Reading a nanobody interface, one variant at a time

A lone tyrosine stands among the charged, polar and aliphatic side chains of a helical site on our target, a lysozyme inhibitor LprI family protein from Phyllobacteriaceae. The binder is a nanobody. All structures and outcomes here come from computation, and none has been measured in an experiment.

Target sequence: MIVALFDRPDERSKPMRAIAIAIPALFSVMPAFASNWYEGDYQRCADEDTTVDIVMCVGGLHEEWDARLNAAYRTAIEPLEGERRTQFRDVQRAWIAYRDANCGYYRSGEGTIAAIEGNVCMFALTRDRAEELEMLVGQ

Starting nanobody: EVQLVESGGGLVQAGGSLGLSCSASGLTDSSGPMGWYRQAPGKQREFVARIYSNGNTYYADTVKGRFTISRDNAKNTVYLQMNSLKPEDTAVYYCSSKSLFDPEYWGQGTLVTVSS

Predicted complex (target, then binder):
């Protein structure tokens, strides 16, 4: 009885088949509820070369949307009277307080990224509110 | 009563620097944005810079990179540092407090003259 067939692959010419799959832990640092902040009009600023240029460009977007927000608010509140008018004004006041506090949180973060995050927060929240009010008044 | 008082205007050579300040008193909504506008002779008043109480800042394209707005919330004072001044920066500079819910307030203005 002759039984000793033993065949070993050359381990130098064929790497071991034990593959450890390491998934890169690099995910977006953006919070899930803030994922749309860097979309849409932000793309007009995405090609800027420096942090300062990004901050300034996004500041311009905020000013454009601030003008739209104020116009939409004035249109929305114009036909309101009595308690409905007071209630709508109070809602907008609470929203402004929320935006400024939330974006102040991002602006007070560490590093130069905080200036970008603060201005992007102001832009994106102002845009979203302006669009909400524009939809309310059929604009 | 609300008062906005500007100071720091004057004559400066082109390429020079000048600092403006605006002290505010009597505001009912002291958390509102404050800013600077300017008016050159024969022109309409134009936006220069704005700052929110949270520290976010905004600039007109014509001044970005040269001007810096800042705010001392404890003193209720806003500042405009103007560097690399050009003759086209010659104007009366106005401090403003703009809120959607309050009347628009303006200071008396301070003259800045940039000579070539």
């Amino acid at each position: 009885m002759i039984v000793a067939l033993f065949d070993r692959p050359d381990e130098r010419s064929k790497p071991m088949r034990a593959i450890a799959i390491a998934i890169p832990a690099l995910f977006s640092v953006m919070p899930a509820f803030a994922s749309n902040w860097y979309e849409g009009d932000y793309q007009r600023c995405a090609d800027e070369d420096t942090t300062v240029d990004i901050v300034m460009c996004v500041g311009g977007l905020h000013e454009e949307w601030d003008a739209r927000l104020n116009a939409a608010y004035r249109t929305a509140i114009e036909p309101l009277e009595g308690e409905r008018r007071t209630q709508f004004r109070d809602v907008q006041r609470a929203w402004i307080a929320y935006r400024d506090a939330n974006c102040g949180y991002y602006r007070s973060g560490e590093g130069t990224i905080a200036a970008i995050e603060g201005n992007v927060c102001m832009f994106a929240l102002t845009r979203d509110r302006a669009e909400e009010l524009e939809m309310l008044v059929g604009q | 009563e609300v008062q906005l008082v500007e100071s720091g205007g004057g004559l400066v050579q082109a390429g020079g620097s000048l600092g403006l300040s605006c002290s505010a008193s009597g505001l009912t909504d002291s958390s509102g944005p404050m800013g600077w506008y300017r008016q050159a002779p024969g022109k309409q008043r134009e936006f220069v810079a704005r700052i929110y109480s949270n520290g976010n800042t905004y600039y007109a394209d014509t001044v970005k990179g040269r001007f810096t707005i800042s705010r001392d919330n404890a003193k209720n004072t806003v500042y405009l540092q103007m560097n690399s001044l050009k003759p086209e920066d010659t104007a009366v500079y106005y401090c403003s407090s703009k809120s959607l819910f309050d009347p628009e307030y303006w200071g008396q203005g301070t003259l800045v003259t940039v000579s070539s």

Numbering runs sequentially along each chain, without an antibody scheme. Each variant is made from, and compared with, the best design so far, called the parent. The starting nanobody cannot be placed reliably on the target.

What happens if CDR2 takes on two positive charges, Y52->K + N54->R, at positions with no known contacts?

Prediction: Computed binding goes down. This variant has no dependable placement either, so contacts cannot explain the loss.

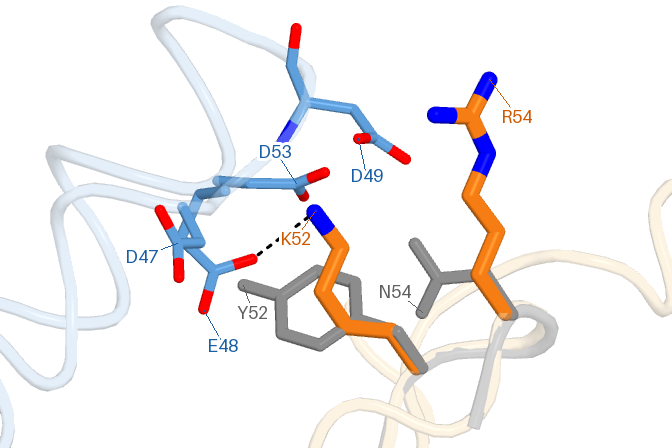
Y52->K + N54->R near target D47, E48, D49 and D53, with the old binder laid onto the new pose, old side chains gray, new ones orange and target residues blue. Each close-up shows one of several predicted models, with close polar atoms joined by dashes; the text counts only contacts that most of the models share.

How about L100->M + E104->I in CDR3, again with no contacts to guide us?

Prediction: The pair is computed to be unfavorable. Its position on the target remains uncertain, and the starting design stays the parent.

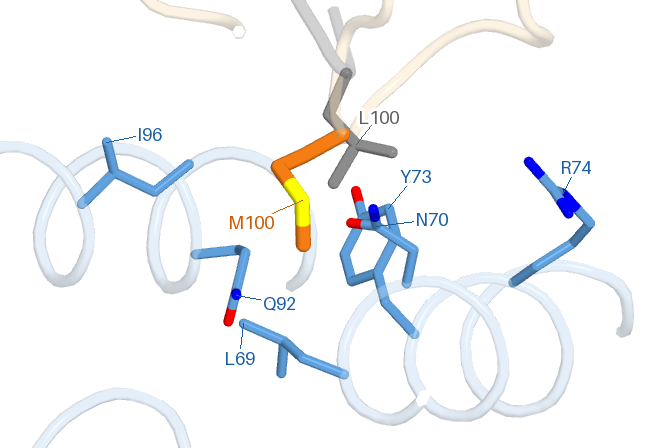
L100->M beside target L69, N70, Y73, R74, Q92 and I96.

And what does L100->M do by itself?

Prediction: Computed binding goes up, and this variant becomes the parent. The nanobody now has a well-defined position, with its M100 against target L69, N70, Y73, Q92 and I96. Unbranched, flexible methionine probably fits this patch better than forked leucine. The comparison also points to E104->I as the harmful half of the previous pair.

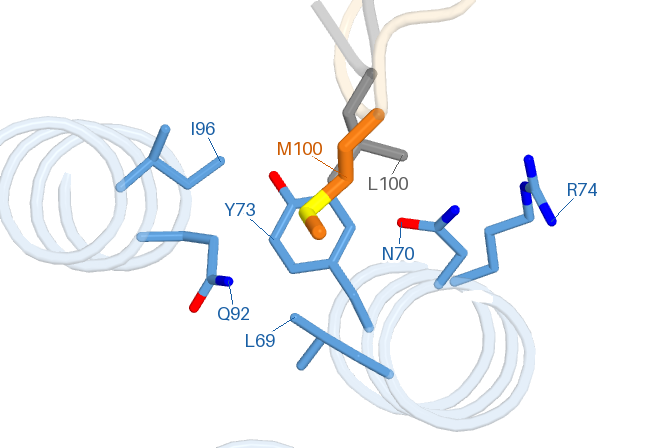
L100->M among target L69, N70, Y73, R74, Q92 and I96.

Binder T57 grazes target N119, while binder F101 lies against target Y73, R89, Q92, R93 and I96. What follows from T57->Q + F101->Q?

Prediction: A large predicted loss, with no reliable placement. A polar amide is probably a poor substitute for a ring resting on aromatic and aliphatic surfaces, though the mutation at 57 may contribute.

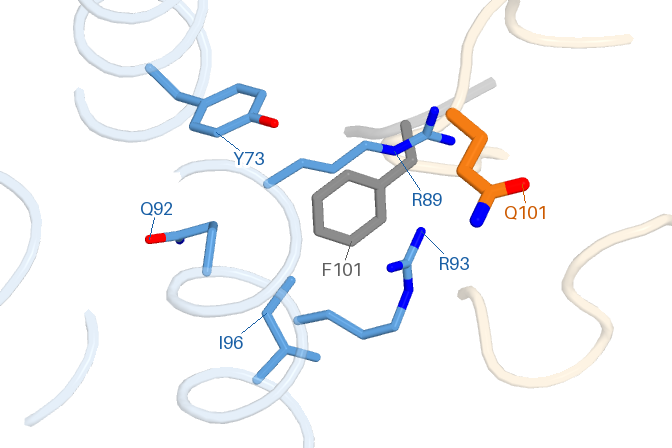
F101->Q laid onto the parent's pose, with target Y73, R89, Q92, R93 and I96.

In CDR2, R50 forms a salt bridge with target E63. How does R50->H compare?

Prediction: Computed binding is essentially unchanged, and the parent keeps arginine. The histidine hydrogen bonds to the same glutamate, which suggests that a polar partner can serve here without a full positive charge.

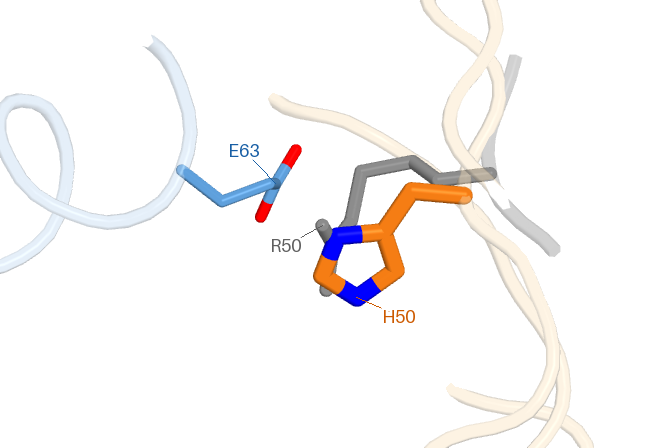
R50->H beside target E63.

Binder M100 occupies the patch around target Y73, and binder E104 has no lasting contact with the target. What do you expect from M100->L + E104->I?

Prediction: Computed binding falls sharply, and the placement becomes uncertain. This agrees with the earlier comparisons for both mutations. Contacts do not explain why E104 would matter; it may influence the shape of CDR3.

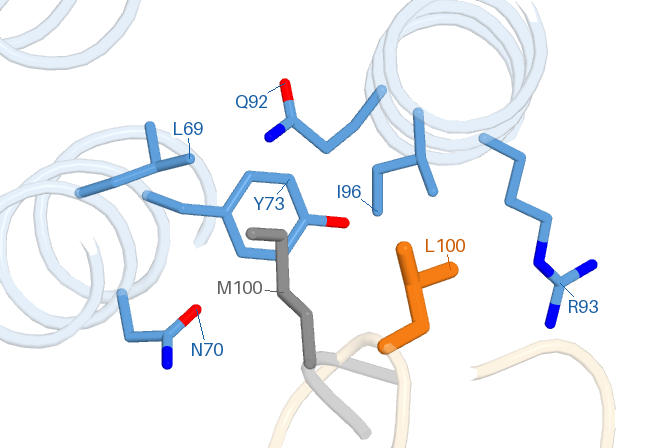
M100->L with target L69, N70, Y73, Q92, R93 and I96.

Binder R50 pairs with target E63. Binder N54 hydrogen bonds to the backbone of target D100 and touches both that residue and G104. Where does R50->I + N54->R take us?

Prediction: To a large predicted loss, without a trustworthy model of the complex. Isoleucine offers the glutamate no polar partner, and arginine may be too bulky so near the target backbone. Either could be responsible.

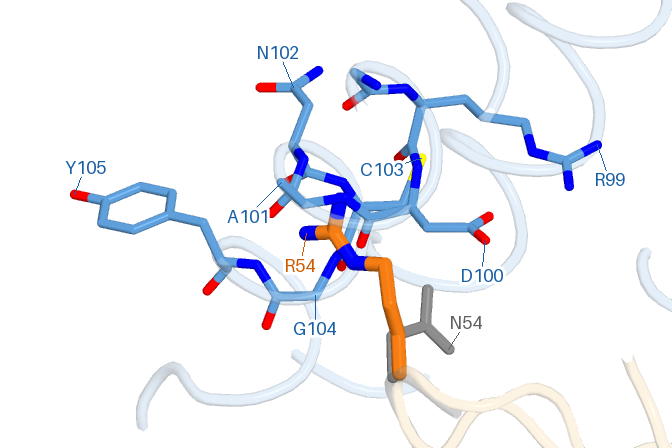
N54->R laid onto the parent's pose, along target Y98 through Y105.

Binder Y52 hydrogen bonds to target H62 and rests against target M122. What is the effect of Y52->K alone?

Prediction: It is computed to be strongly unfavorable, and the nanobody can no longer be placed with confidence. Although acidic target residues lie nearby, a flexible positive chain apparently cannot replace the flat ring and its hydroxyl.

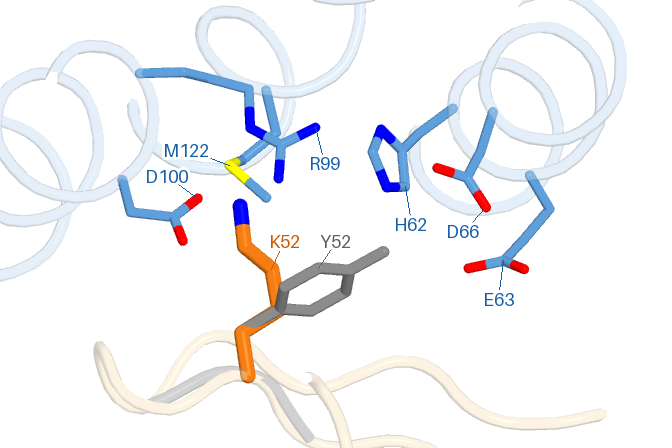
Y52->K laid onto the parent's pose, near target H62, E63, D66 and M122.

Suppose we make Y52->D + F101->I, changing the binder rings that meet target H62 and M122 in one place and the surface around Y73 in another. What then?

Prediction: Computed binding drops steeply, leaving no dependable contacts to inspect. Both replacements are smaller, and aspartate may be repelled by target E63 and D66. Their separate costs are unknown.

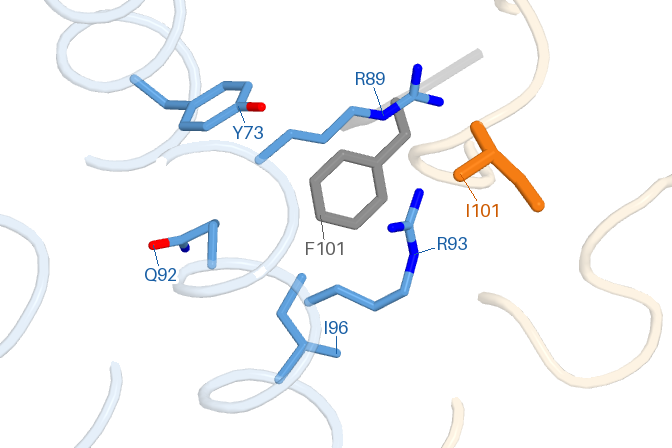
F101->I laid onto the parent's pose, with target Y73, R89, Q92, R93 and I96.

In CDR2, N56 touches target R107 and M122 and hydrogen bonds to N119 and the backbone of G118. Binder Y59 leans on target M56. How does N56->H + Y59->F fare?

Prediction: A predicted gain, and both mutations are carried forward. Binder H56 keeps the contacts with R107, M122 and N119 but not the backbone bond, while F59 only brushes target M56. Nearby, binder Y58 trades target H62 for G60, binder Y52 loses its hydrogen bond to H62, and binder N54 leaves target G104. The histidine ring may offer a better packing surface, but these contacts do not clearly account for the gain.

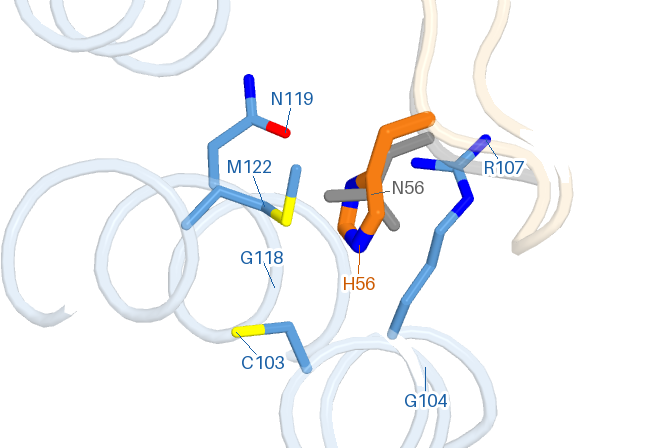
N56->H among target C103, G104, R107, G118, N119 and M122.

In CDR3, S99 makes no persistent contact with the target. What does S99->I do?

Prediction: Computed binding goes far down, and the position of the nanobody becomes unclear. No lost contact of the serine explains this. A bulky, branched residue may distort the loop that presents binder M100 and F101.

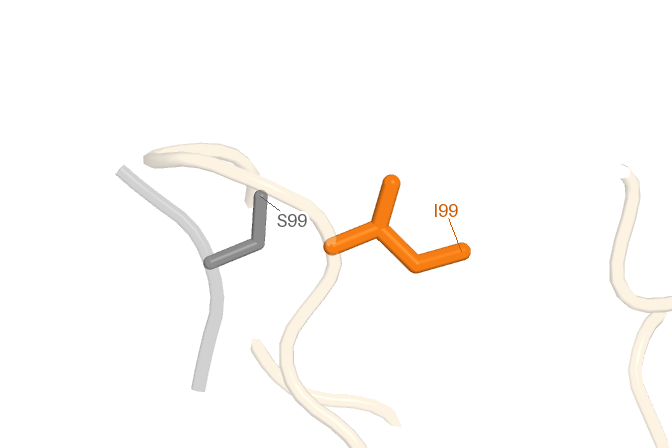
S99->I, with no target residue close enough to be drawn.

The backbone of binder G55 hydrogen bonds to target R107, and binder F101 still sits by target Y73 and I96. What comes of adding a methyl and a hydroxyl, G55->A + F101->Y?

Prediction: The pair is computed to be highly unfavorable, with no reliable arrangement. The hydroxyl may crowd the ring's site or be buried without a partner, although an effect of alanine on CDR2 cannot be excluded.

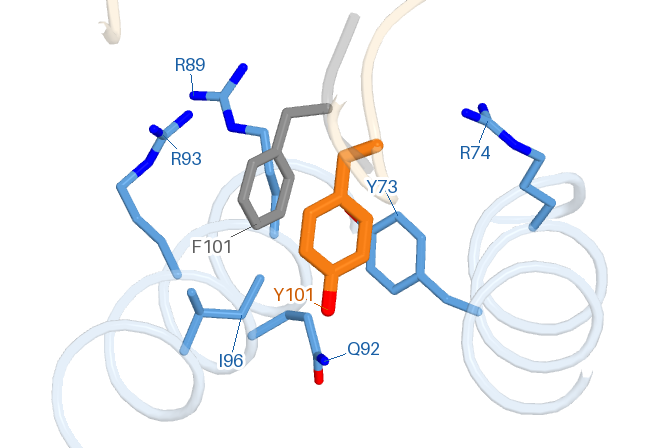
F101->Y laid onto the parent's pose, with target Y73, R74, R89, Q92, R93 and I96.

Y58 of CDR2 lies across target G59, G60 and E63. How would you judge Y58->Q?

Prediction: The predicted loss is large, and no firm placement remains. Glycines leave a helix surface open for a flat ring to lie on, and glutamine probably covers it poorly.

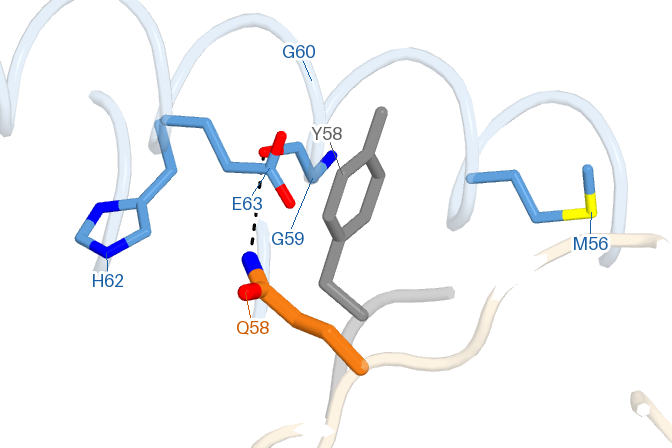
Y58->Q near target M56, G59, G60, H62 and E63.

Binder R50 still bridges to target E63, and binder Y52 contacts target H62 and M122. What about R50->P + Y52->W?

Prediction: Computed binding declines heavily, and the complex is too uncertain to read. Proline removes the charge and may disrupt the strand, while tryptophan may be too large. We cannot separate these effects.

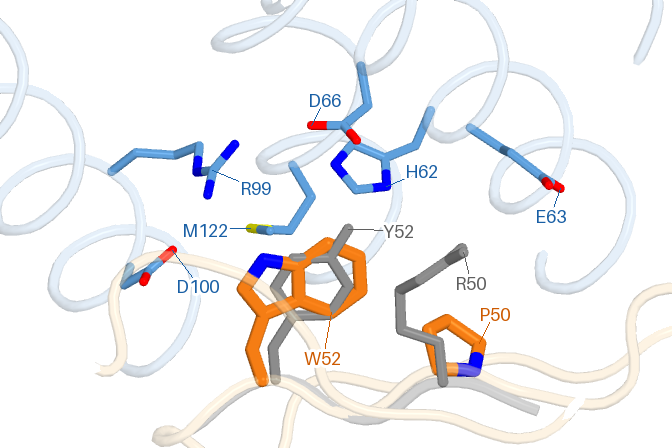
R50->P + Y52->W near target H62, E63, D66 and M122.

D29 in CDR1 just reaches target R93, while binder S99 has no regular partner. What should D29->N + S99->W give?

Prediction: A large predicted loss, again without a credible placement. Together with S99->I, this suggests that position 99 tolerates little bulk, though losing the charge at 29 may also count.

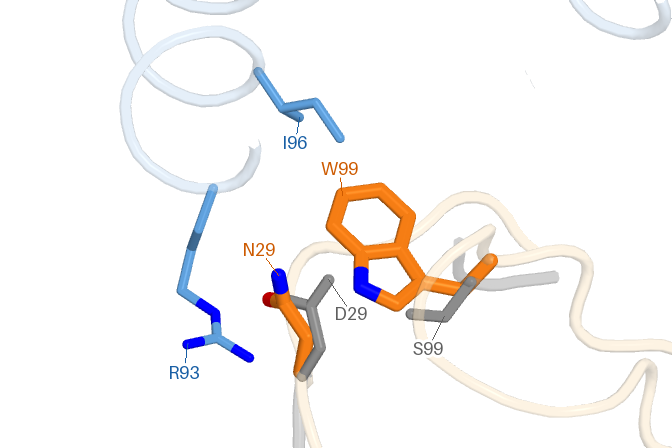
D29->N + S99->W with target R93 and I96.

Consider the salt bridge from binder R50 to target E63 and the backbone bond from binder G55 to target R107. What happens with R50->H + G55->S?

Prediction: The pair is computed to be favorable and becomes the parent. Binder H50 both hydrogen bonds to and presses against E63, and S55 retains the backbone bond. Binder Y52 leaves target M122, settles against E63 and hydrogen bonds to E63 and D66, while binder N54 loses its contacts with target D100. The shorter histidine may let the tyrosine approach the acids. Yet R50->H alone was neutral in an earlier parent, so neither mutation can take sole credit.

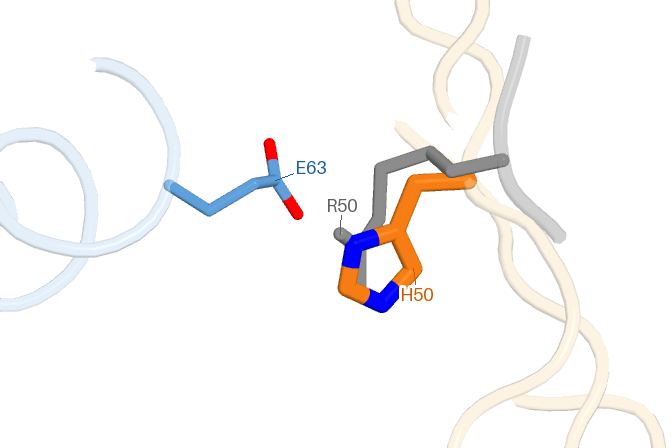
R50->H next to target E63.

Binder F59 makes only glancing contact with target M56. What if F59->Y restores the hydroxyl?

Prediction: Computed binding goes down, so phenylalanine stays. Tyrosine touches M56 just as lightly, and the contacts leave the difference unexplained.

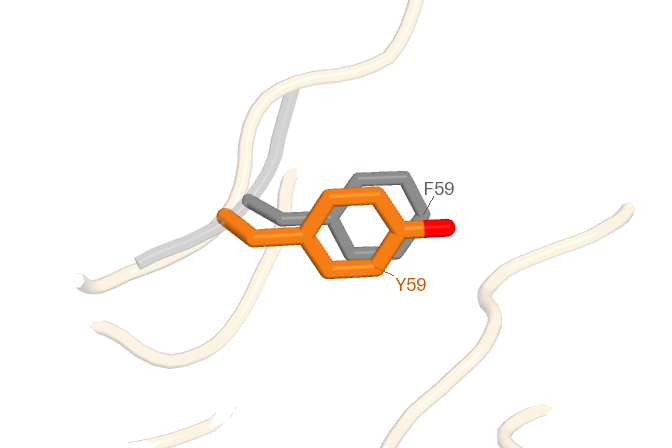
F59->Y, with no target residue near enough to be drawn.

T28 in CDR1 skims target R93, and binder H50 lies against target E63 and hydrogen bonds to it. How does T28->S + H50->F turn out?

Prediction: It is computed to be very unfavorable, with no secure placement. Phenylalanine keeps a ring but cannot donate the hydrogen bond. That is a plausible cause, consistent with the isoleucine and proline variants, though each of the three carries a second mutation.

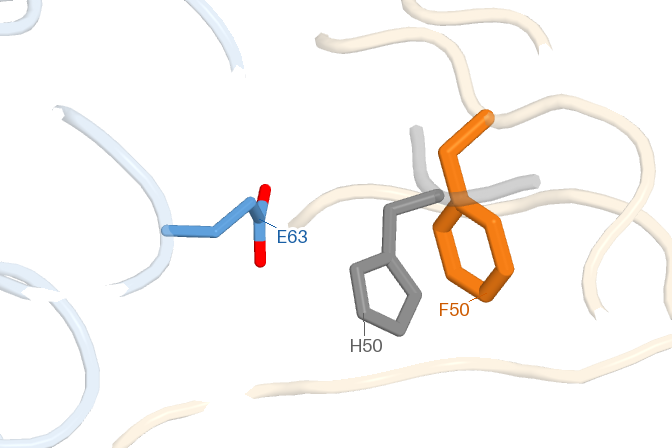
H50->F beside target E63.

The best design overall carries R50->H + G55->S + N56->H + Y59->F + L100->M. It shows a large predicted gain over the start and has a confidently modelled interface.

Final nanobody: EVQLVESGGGLVQAGGSLGLSCSASGLTDSSGPMGWYRQAPGKQREFVAHIYSNSHTYFADTVKGRFTISRDNAKNTVYLQMNSLKPEDTAVYYCSSKSMFDPEYWGQGTLVTVSS

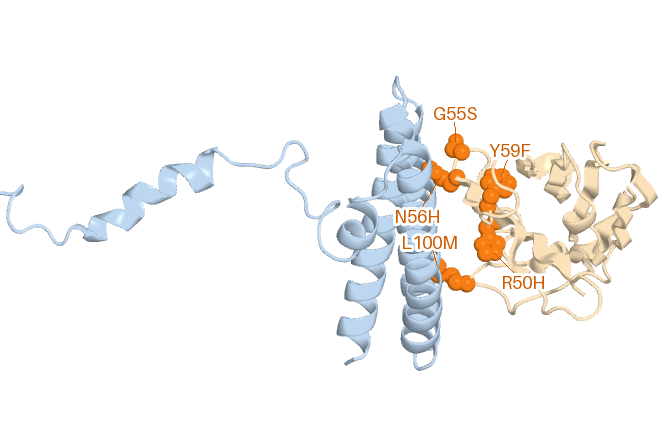
The whole final complex, with the target pale blue, the binder pale orange and side chains that differ from the start as orange spheres.

What, then, does this target want from a binder? In CDR3, the predictions favor flexible methionine at 100 and phenylalanine at 101, side by side against target Y73, Q92 and I96. They also favor a small residue at 99. In the final model, the backbones of binder S99 and D102 hydrogen bond to target R74.

In CDR2, they favor a hydrogen bond donor at 50 facing target E63, tyrosine at 52 reaching E63 and D66, and tyrosine at 58 over target G59. Binder S55 and H56, each gained as half of a pair, end up hydrogen bonded to target R107, and phenylalanine is preferred to tyrosine at binder position 59. Binder K64 and K98 form modelled salt bridges with target D53 and D66, respectively, but no variant tests them.

The predictions argue against leucine at 100, bulk at 99, and flexible polar chains in place of the rings at 52 and 58. Less directly, from paired mutations, they discourage nonpolar residues at 50, replacing F101, and isoleucine at 104. Even a binder residue with no steady target contact can matter to predicted binding.